# Mutational analysis of a nanobody against excinuclease ABC subunit C

The target was bacterial excinuclease ABC subunit C, possibly a single domain of it.

Target sequence: MITQMQEKQIRSGSIAGWWVYLLRLKDNSLYCGITNDPERRLKQHNQGTASRYTRTRLPAQMVFKAPCPDRPAALKLEKQIKGLKKIQKEIMVKSGRLPTFLSEAK

Starting nanobody, numbered sequentially along the chain: QVKLEESGGGLVQAGGSLRLSCAASGSIFGIDGIGWFRQAPGKEREFVADIDSDDGKPYYADSVKGRFTIYRDNYKNTVYLQMNSLKPEDTAVYYCNAIDEYLEVNYWGQGTQVTVSS

Computed backbone of the complex, before any changes:
């Protein structure tokens, strides 16, 4: 029989899941990062304790996120997204989806 | 582990100057900058300035630009904050800080009190 704690974890999905995300910064630029907790990480960015780059460009808004199965997958996807042109990242933000060529390559 | 040790705080009259020091030691790989935050009574901790560990480029909060200068001693792993034209609103506990973005870890010093009297 599944306990209340186990049921909560099943219903909420993976607590330890990983995410790639984009932040919209004050200068209208996009910042790409990874985290296991998007809400905590956004708070850390806006407190100035997450990244020296974003700290000088606050406030930040999270405008895109996508789940990843683990940290190595998130790191790989982060590198790929950082290599995209800004217009490609803007399309991700508007559509809420990764480009098909990144999704299919996995 | 990174260890940060501050010094140089004290009491000064408005318009005066102080220099804070932060000595960094330990496993400094992954640290791309060292800087300062401050926390006044009843306020949240706020960014003041930092300096890039590689190229030495400084960054300042708008409230301190033109009055504060951050610089480092390349041979001592020490960062300095020269605070000129101090105002009563600069009164706070000043904390040295370093971020390891990869590990998502912040390192903090113990804090040093700066009090600016009118």
């Amino acid at each position: 029989m599944i306990t209340q704690m186990q049921e909560k974890q099943i219903r909420s999905g993976s607590i330890a899941g990983w995410w790639v995300y984009l932040l919209r910064l004050k200068d209208n630029s996009l910042y790409c990062g990874i985290t296991n907790d998007p809400e905590r990480r956004l708070k850390q960015h806006n407190q100035g304790t997450a990244s020296r780059y974003t700290r000088t460009r606050l406030p930040a808004q999270m405008v895109f996120k996508a789940p990843c199965p683990d940290r190595p997958a998130a790191l790989k996807l982060e590198k790929q997204i950082k290599g995209l042109k800004k217009i490609q990242k803007e399309i991700m933000v508007k559509s809420g989806r990764l480009p098909t060529f990144l999704s299919e390559a996995k | 582990q990174v260890k940060l040790e501050e010094s140089g705080g004290g009491l000064v009259q408005a318009g005066g100057s102080l220099r804070l020091s932060c000595a960094a030691s330990g496993s400094i790989f992954g640290i791309d900058g060292i800087g300062w935050f401050r926390q006044a009574p009843g306020k949240e901790r706020e960014f003041v300035a930092d300096i890039d560990s590689d190229d030495g480029k400084p960054y300042y909060a708008d409230s301190v630009k033109g009055r504060f200068t951050i610089y480092r001693d390349n041979y001592k792993n020490t960062v300095y904050l020269q605070m000129n034209s101090l105002k009563p609103e600069d009164t706070a506990v000043y904390y040295c800080n370093a971020i390891d973005e990869y590990l998502e870890v912040n390192y903090w010093g113990q804090g040093t009190q700066v009090t600016v009297s009118s």

All structures and binding outcomes described here are computational predictions, and none comes from an assay.

## 1. Aspartate 52 to serine

With aspartate 52 mutated to serine, the nanobody was predicted to bind about as before. In its CDR2, Asp52 had formed a salt bridge with the target's loop residue Arg52, which the short, neutral serine scarcely reached. That bridge appeared dispensable, and the starting design remained the template.

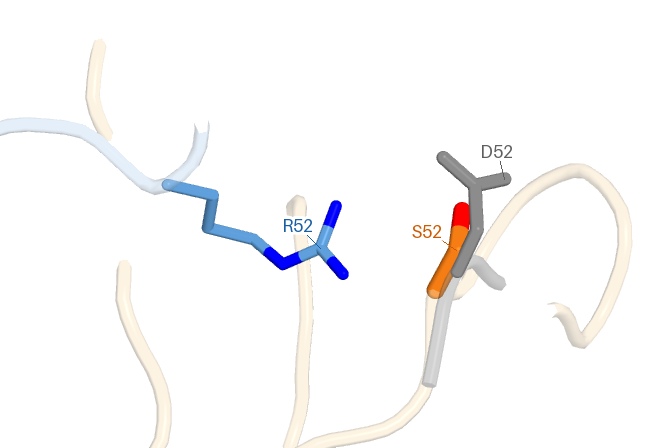
Aspartate 52 to serine beside target Arg52, with the old side chain gray, the new one orange and the target blue. Throughout, dashed lines are the polar contacts of just the one model drawn; a bond that most other predictions lack is treated as absent in the text.

## 2. Isoleucine 51 to valine

In the predictions, isoleucine 51 to valine made little difference to binding. Both side chains only grazed target Arg52, so trimming one carbon from this CDR2 residue presumably cost little. The template was unchanged.

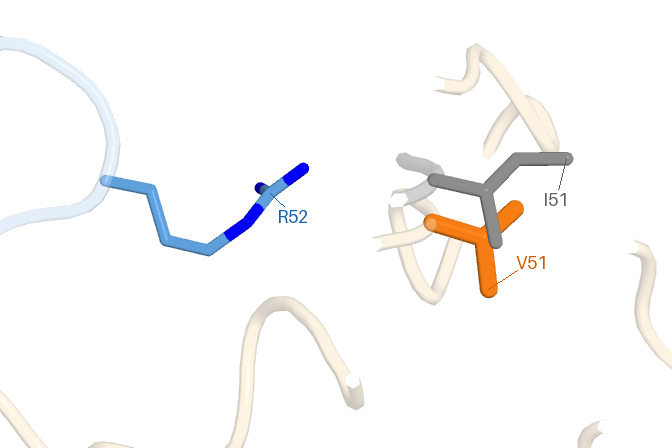
Isoleucine 51 to valine near target Arg52.

## 3. Isoleucine 99 to glycine

The model suggested that isoleucine 99 to glycine loosened binding relative to the template. This CDR3 isoleucine had rested against the target's Thr49 and Ala50, and the discarded variant could not be placed reliably. Lost nonpolar contact or a more flexible loop may have been responsible.

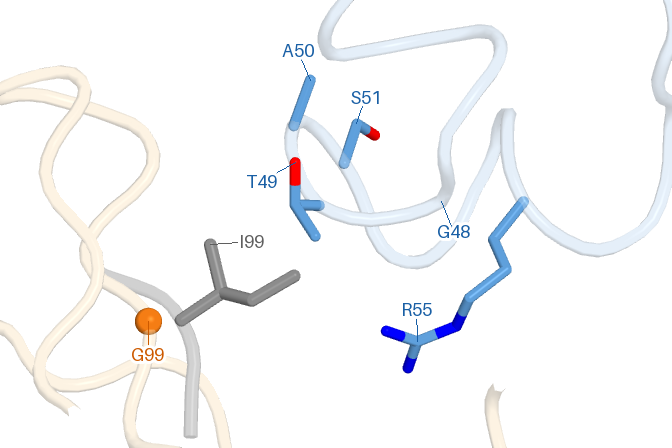
Isoleucine 99 to glycine, with target Gly48, Thr49, Ala50, Ser51 and Arg55.

## 4. Glutamate 104 to tryptophan

With glutamate 104 mutated to tryptophan, predicted binding was tighter. The CDR3 glutamate had formed salt bridges with target Arg40 and Arg41. Tryptophan gave these up but still lay against Arg41, and also reached the target's strand residues Trp18, Ile34 and Thr35, a surface plausibly suited to a broad aromatic ring.

Elsewhere, binder Asp62 gained a salt bridge to target Lys26 and binder Asn97 a hydrogen bond to target Arg55, while binder Glu101 lost its hydrogen bonds to target Tyr31 and Ser51. The variant became the template.

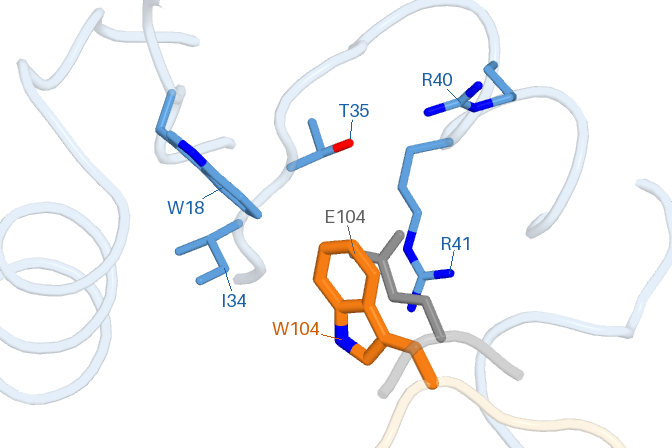
Glutamate 104 to tryptophan, with target Trp18, Ile34, Thr35, Arg40 and Arg41.

## 5. Tyrosine 59 to glycine

Tyrosine 59 to glycine was a computed gain for binding. The CDR2 ring had leaned on the target's helical Thr56, which glycine hardly touched. Framework Phe47 now met Thr56, and Phe37 made contact with target Thr49, although binder Asp32 lost its bonds to target Arg52. Removing the ring may have let the framework settle closer. The mutation was carried forward.

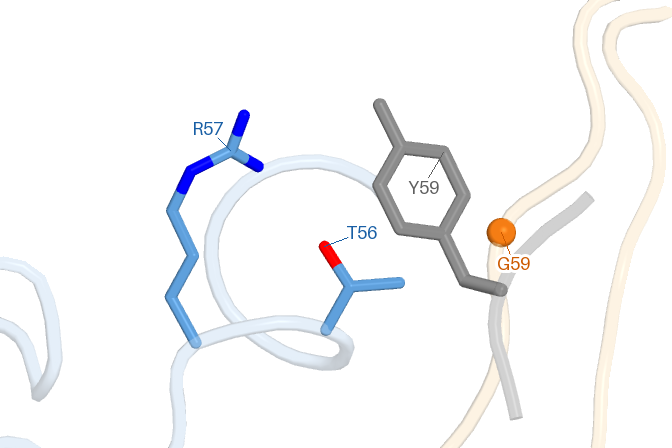
Tyrosine 59 to glycine beside target Thr56 and Arg57.

## 6. Tyrosine 102 to glutamate

The modelled complex indicated that tyrosine 102 to glutamate tightened binding. This CDR3 tyrosine had engaged target Arg71 in the starting design but had no persistent partner in the current template, and neither did glutamate. The contacts did not explain the gain, although added negative charge might suit an arginine-rich site. This variant became the template.

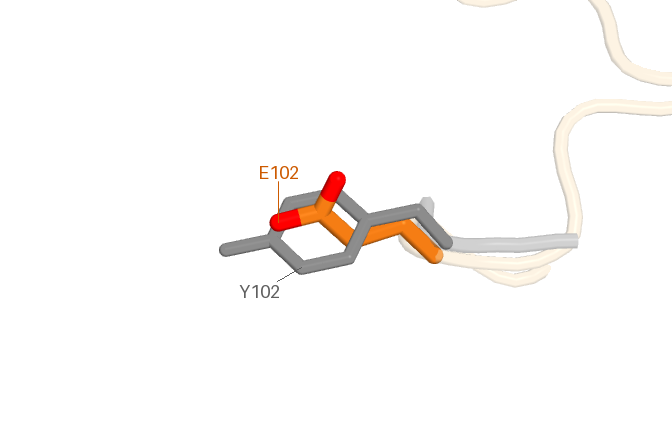
Tyrosine 102 to glutamate, with no target residue near enough to be drawn.

## 7. Isoleucine 51 to tryptophan and glycine 59 to threonine

With isoleucine 51 mutated to tryptophan and glycine 59 to threonine, the nanobody was expected to bind far more loosely. Trp51 made a backbone hydrogen bond to target Arg52, and Thr59 pressed against target Thr56. However, binder Asp50 lost its packing against target Arg52 and Arg55, and binder Phe37 left target Thr49. Added bulk in CDR2 may have displaced these contacts, though neither mutation could be blamed individually. Both were discarded.

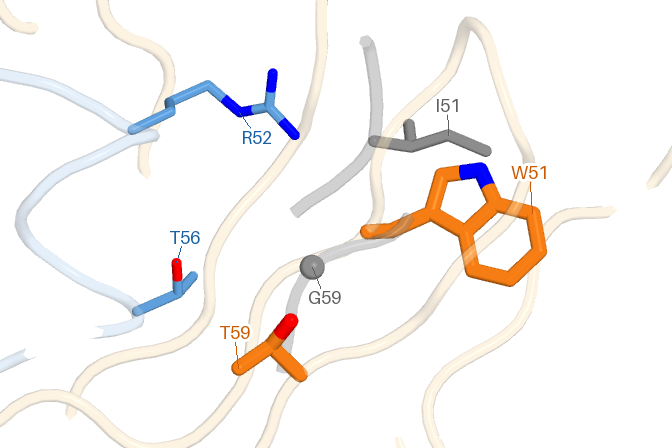
Isoleucine 51 to tryptophan and glycine 59 to threonine, with target Arg52 and Thr56.

## 8. Asparagine 97 to aspartate

Asparagine 97 to aspartate was a large predicted loss for binding. At the base of CDR3, a hydrogen bond to the target's helical Arg55 became a salt bridge, while binder Asn106 lost its hydrogen bond to the backbone of target Thr49. The new bridge may not have repaid the cost of confining a charge there. The template kept asparagine.

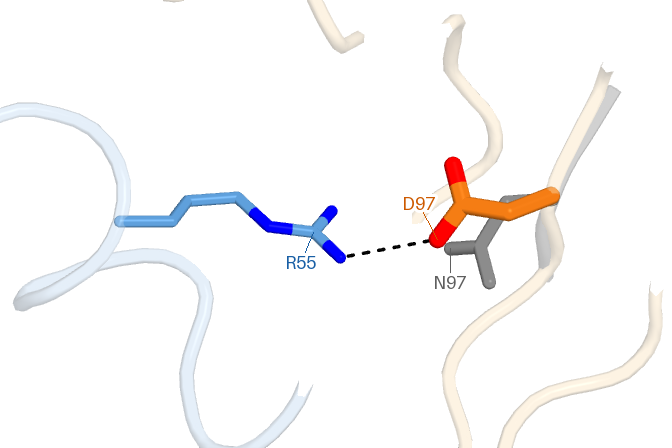
Asparagine 97 to aspartate beside target Arg55.

## 9. Aspartate 32 to glutamine and aspartate 52 to glutamate

The model suggested that aspartate 32 to glutamine, together with aspartate 52 to glutamate, weakened binding. Position 32 in CDR1 remained at the fringe of target Arg52, and Glu52 preserved the salt bridge and packing with that arginine, although binder Ile99 shifted from it to target Ser51. These modest changes offered no clear explanation, and the pair was dropped.

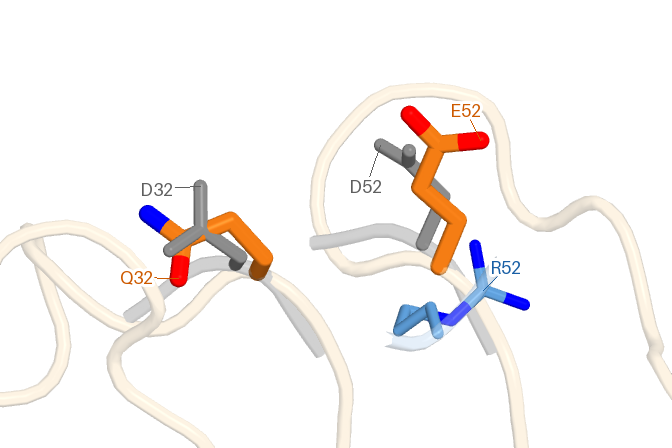
Aspartate 32 to glutamine and aspartate 52 to glutamate around target Arg52.

## 10. Asparagine 97 to arginine

With asparagine 97 mutated to arginine, computed binding was much weaker. No dependable pose emerged, but a long cation replacing the hydrogen-bond partner of target Arg55 would probably cause crowding and repulsion. The template was retained.

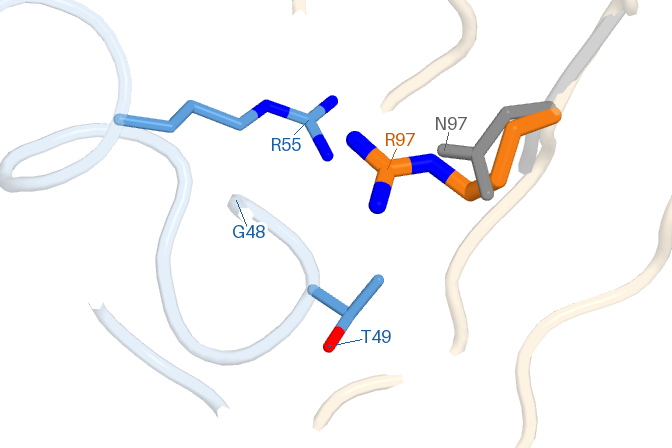
Asparagine 97 to arginine, laid onto the template's pose, with target Gly48, Thr49 and Arg55.

## 11. Asparagine 97 to lysine

Asparagine 97 to lysine was a severe loss for predicted binding. This variant also lacked a reliable pose and was set aside. Since charges of both signs had fared badly, the position facing target Arg55 seemed to favor a compact, neutral, polar residue.

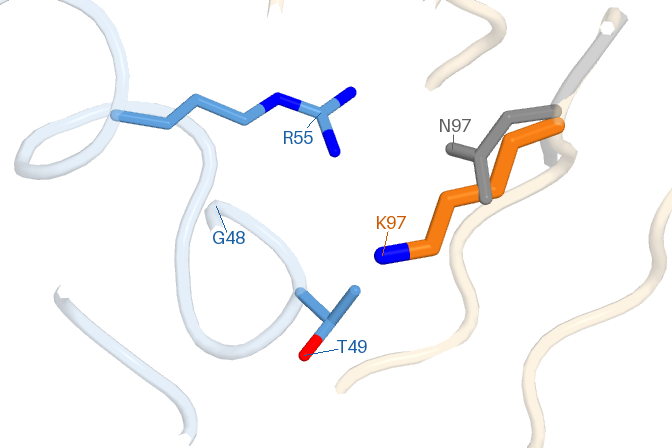
Asparagine 97 to lysine, laid onto the template's pose, with target Gly48, Thr49 and Arg55.

## 12. Glycine 33 to phenylalanine

Modelling indicated that glycine 33 to phenylalanine greatly loosened binding. The CDR1 glycine had only brushed target Arg52, and the variant could not be positioned with confidence. There may have been no room for a ring, or the loop may have needed glycine's backbone freedom. Glycine was kept.

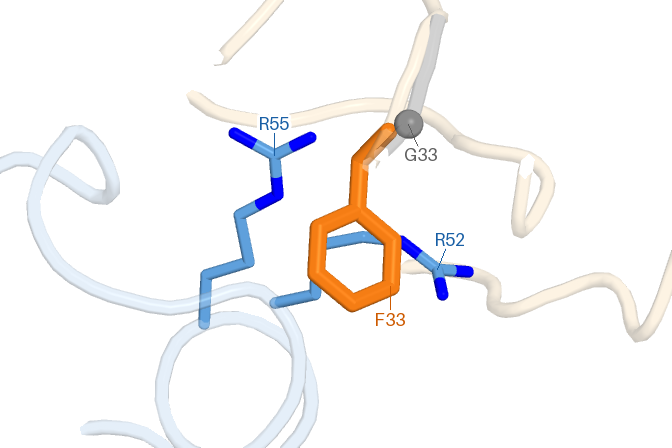
Glycine 33 to phenylalanine, laid onto the template's pose, with target Arg52 and Arg55.

## 13. Aspartate 32 to alanine and isoleucine 51 to valine

With aspartate 32 mutated to alanine and isoleucine 51 to valine, the nanobody was predicted to bind more tightly. Both positions stayed peripheral to target Arg52, and some packing by binder Asp50 and Ile99 was lost, so the contacts did not account for the gain. Valine alone had been neutral in step 2, but on a different template, leaving the credit unresolved. Both mutations were carried forward.

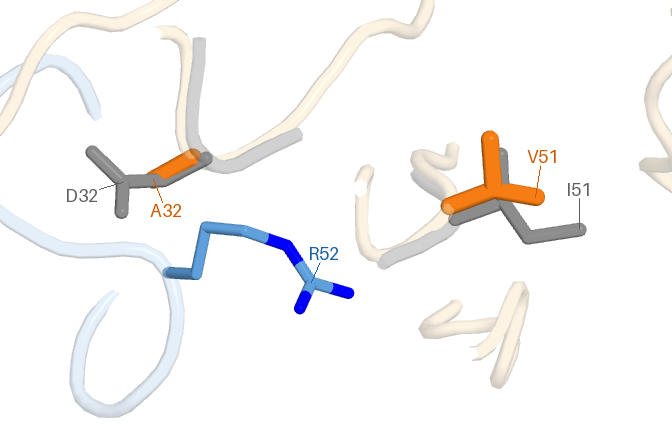
Aspartate 32 to alanine and isoleucine 51 to valine near target Arg52.

## 14. Tryptophan 104 to glutamate

In the predictions, tryptophan 104 to glutamate left binding essentially unchanged. The reversion exchanged contact with target Trp18, Ile34 and Thr35 for a salt bridge to target Arg41. The advantage of tryptophan in step 4 therefore seemed to depend on the rest of the binder. The template kept tryptophan.

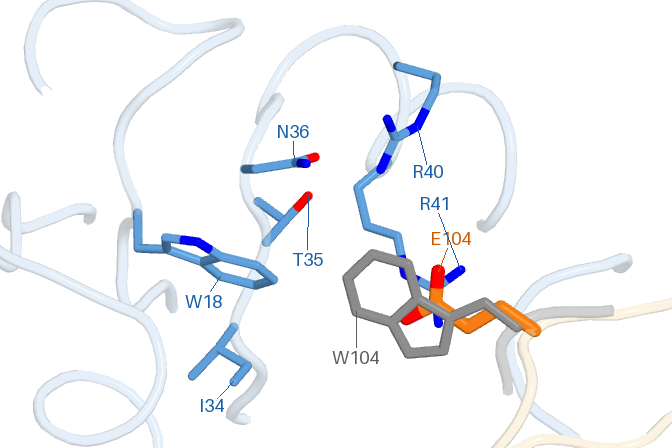
Tryptophan 104 to glutamate, with target Trp18, Ile34, Thr35, Asn36, Arg40 and Arg41.

## 15. Aspartate 52 to serine

The modelled complex suggested that aspartate 52 to serine did not appreciably alter binding relative to the current template. As in step 1, the salt bridge to target Arg52 disappeared, perhaps tolerated because binder Asp50 also paired with that arginine. The template stayed as it was.

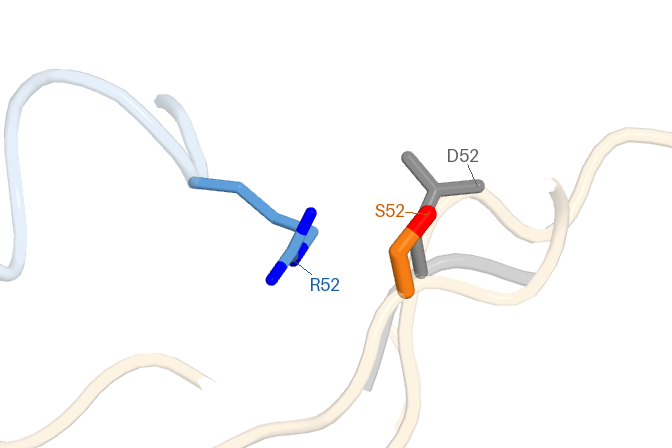
Aspartate 52 to serine beside target Arg52.

## 16. Aspartate 52 to serine and tryptophan 104 to glutamate

With aspartate 52 mutated to serine and tryptophan 104 to glutamate, predicted binding was about the same. Ser52 gave up the bridge to target Arg52, while Glu104 traded the strand contacts for a bridge to target Arg41. The mutations were thus tolerated together as they had been separately, and neither was adopted.

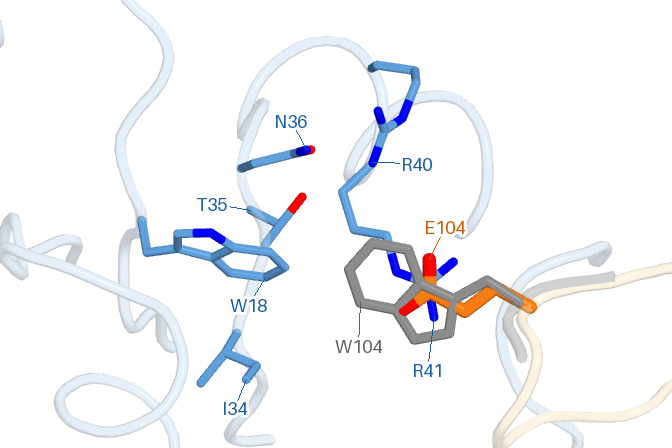
Tryptophan 104 to glutamate, with target Trp18, Ile34, Thr35, Asn36, Arg40 and Arg41.

## The final design and the target's preferences

The best design was the template from step 13, which differed from the start by carrying Ala32, Val51, Gly59, Glu102 and Trp104. It was predicted to bind far better than the starting nanobody, with moderate confidence in the modelled interface.

Final sequence: QVKLEESGGGLVQAGGSLRLSCAASGSIFGIAGIGWFRQAPGKEREFVADVDSDDGKPGYADSVKGRFTIYRDNYKNTVYLQMNSLKPEDTAVYYCNAIDEELWVNYWGQGTQVTVSS

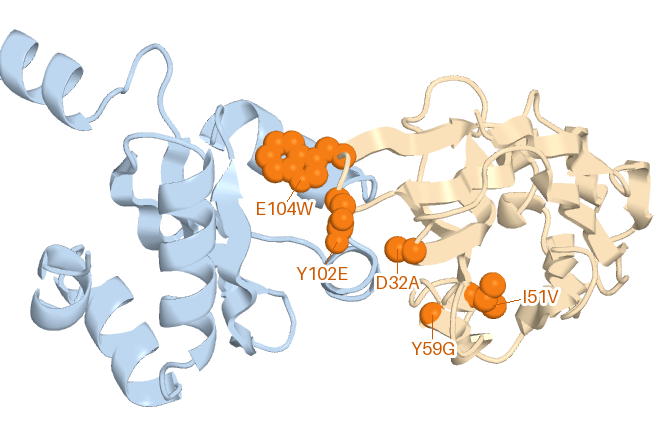
The final complex, with the target pale blue, the binder pale orange and side chains differing from the start as orange spheres.

The predictions favored a binder built around the target's stretch from Gly48 to Thr56. Binder Phe37, Phe47 and Trp108 supplied aromatic packing there, Asp50 paired with target Arg52 and Arg55, and Asn106 bonded to the backbone of target Thr49. Farther out, binder Asp62 paired with target Lys26. None of these binder positions was mutated, so their importance rested on contacts alone.

Among the binder positions tested, the models favored neutral asparagine at 97 facing target Arg55, nonpolar isoleucine at 99 against target Ala50, and glycine at 33 and 59. Glutamate was preferred to tyrosine at 102, and the smaller alanine and valine were favored as a pair at 32 and 51. Position 52 accepted aspartate or serine, and 104 accepted either an aromatic ring on the target's strands or an acid beside its Arg41. The predictions argued against charge at 97, removal of the side chain at 99, a ring at 33, and enlarging 51 and 59 together.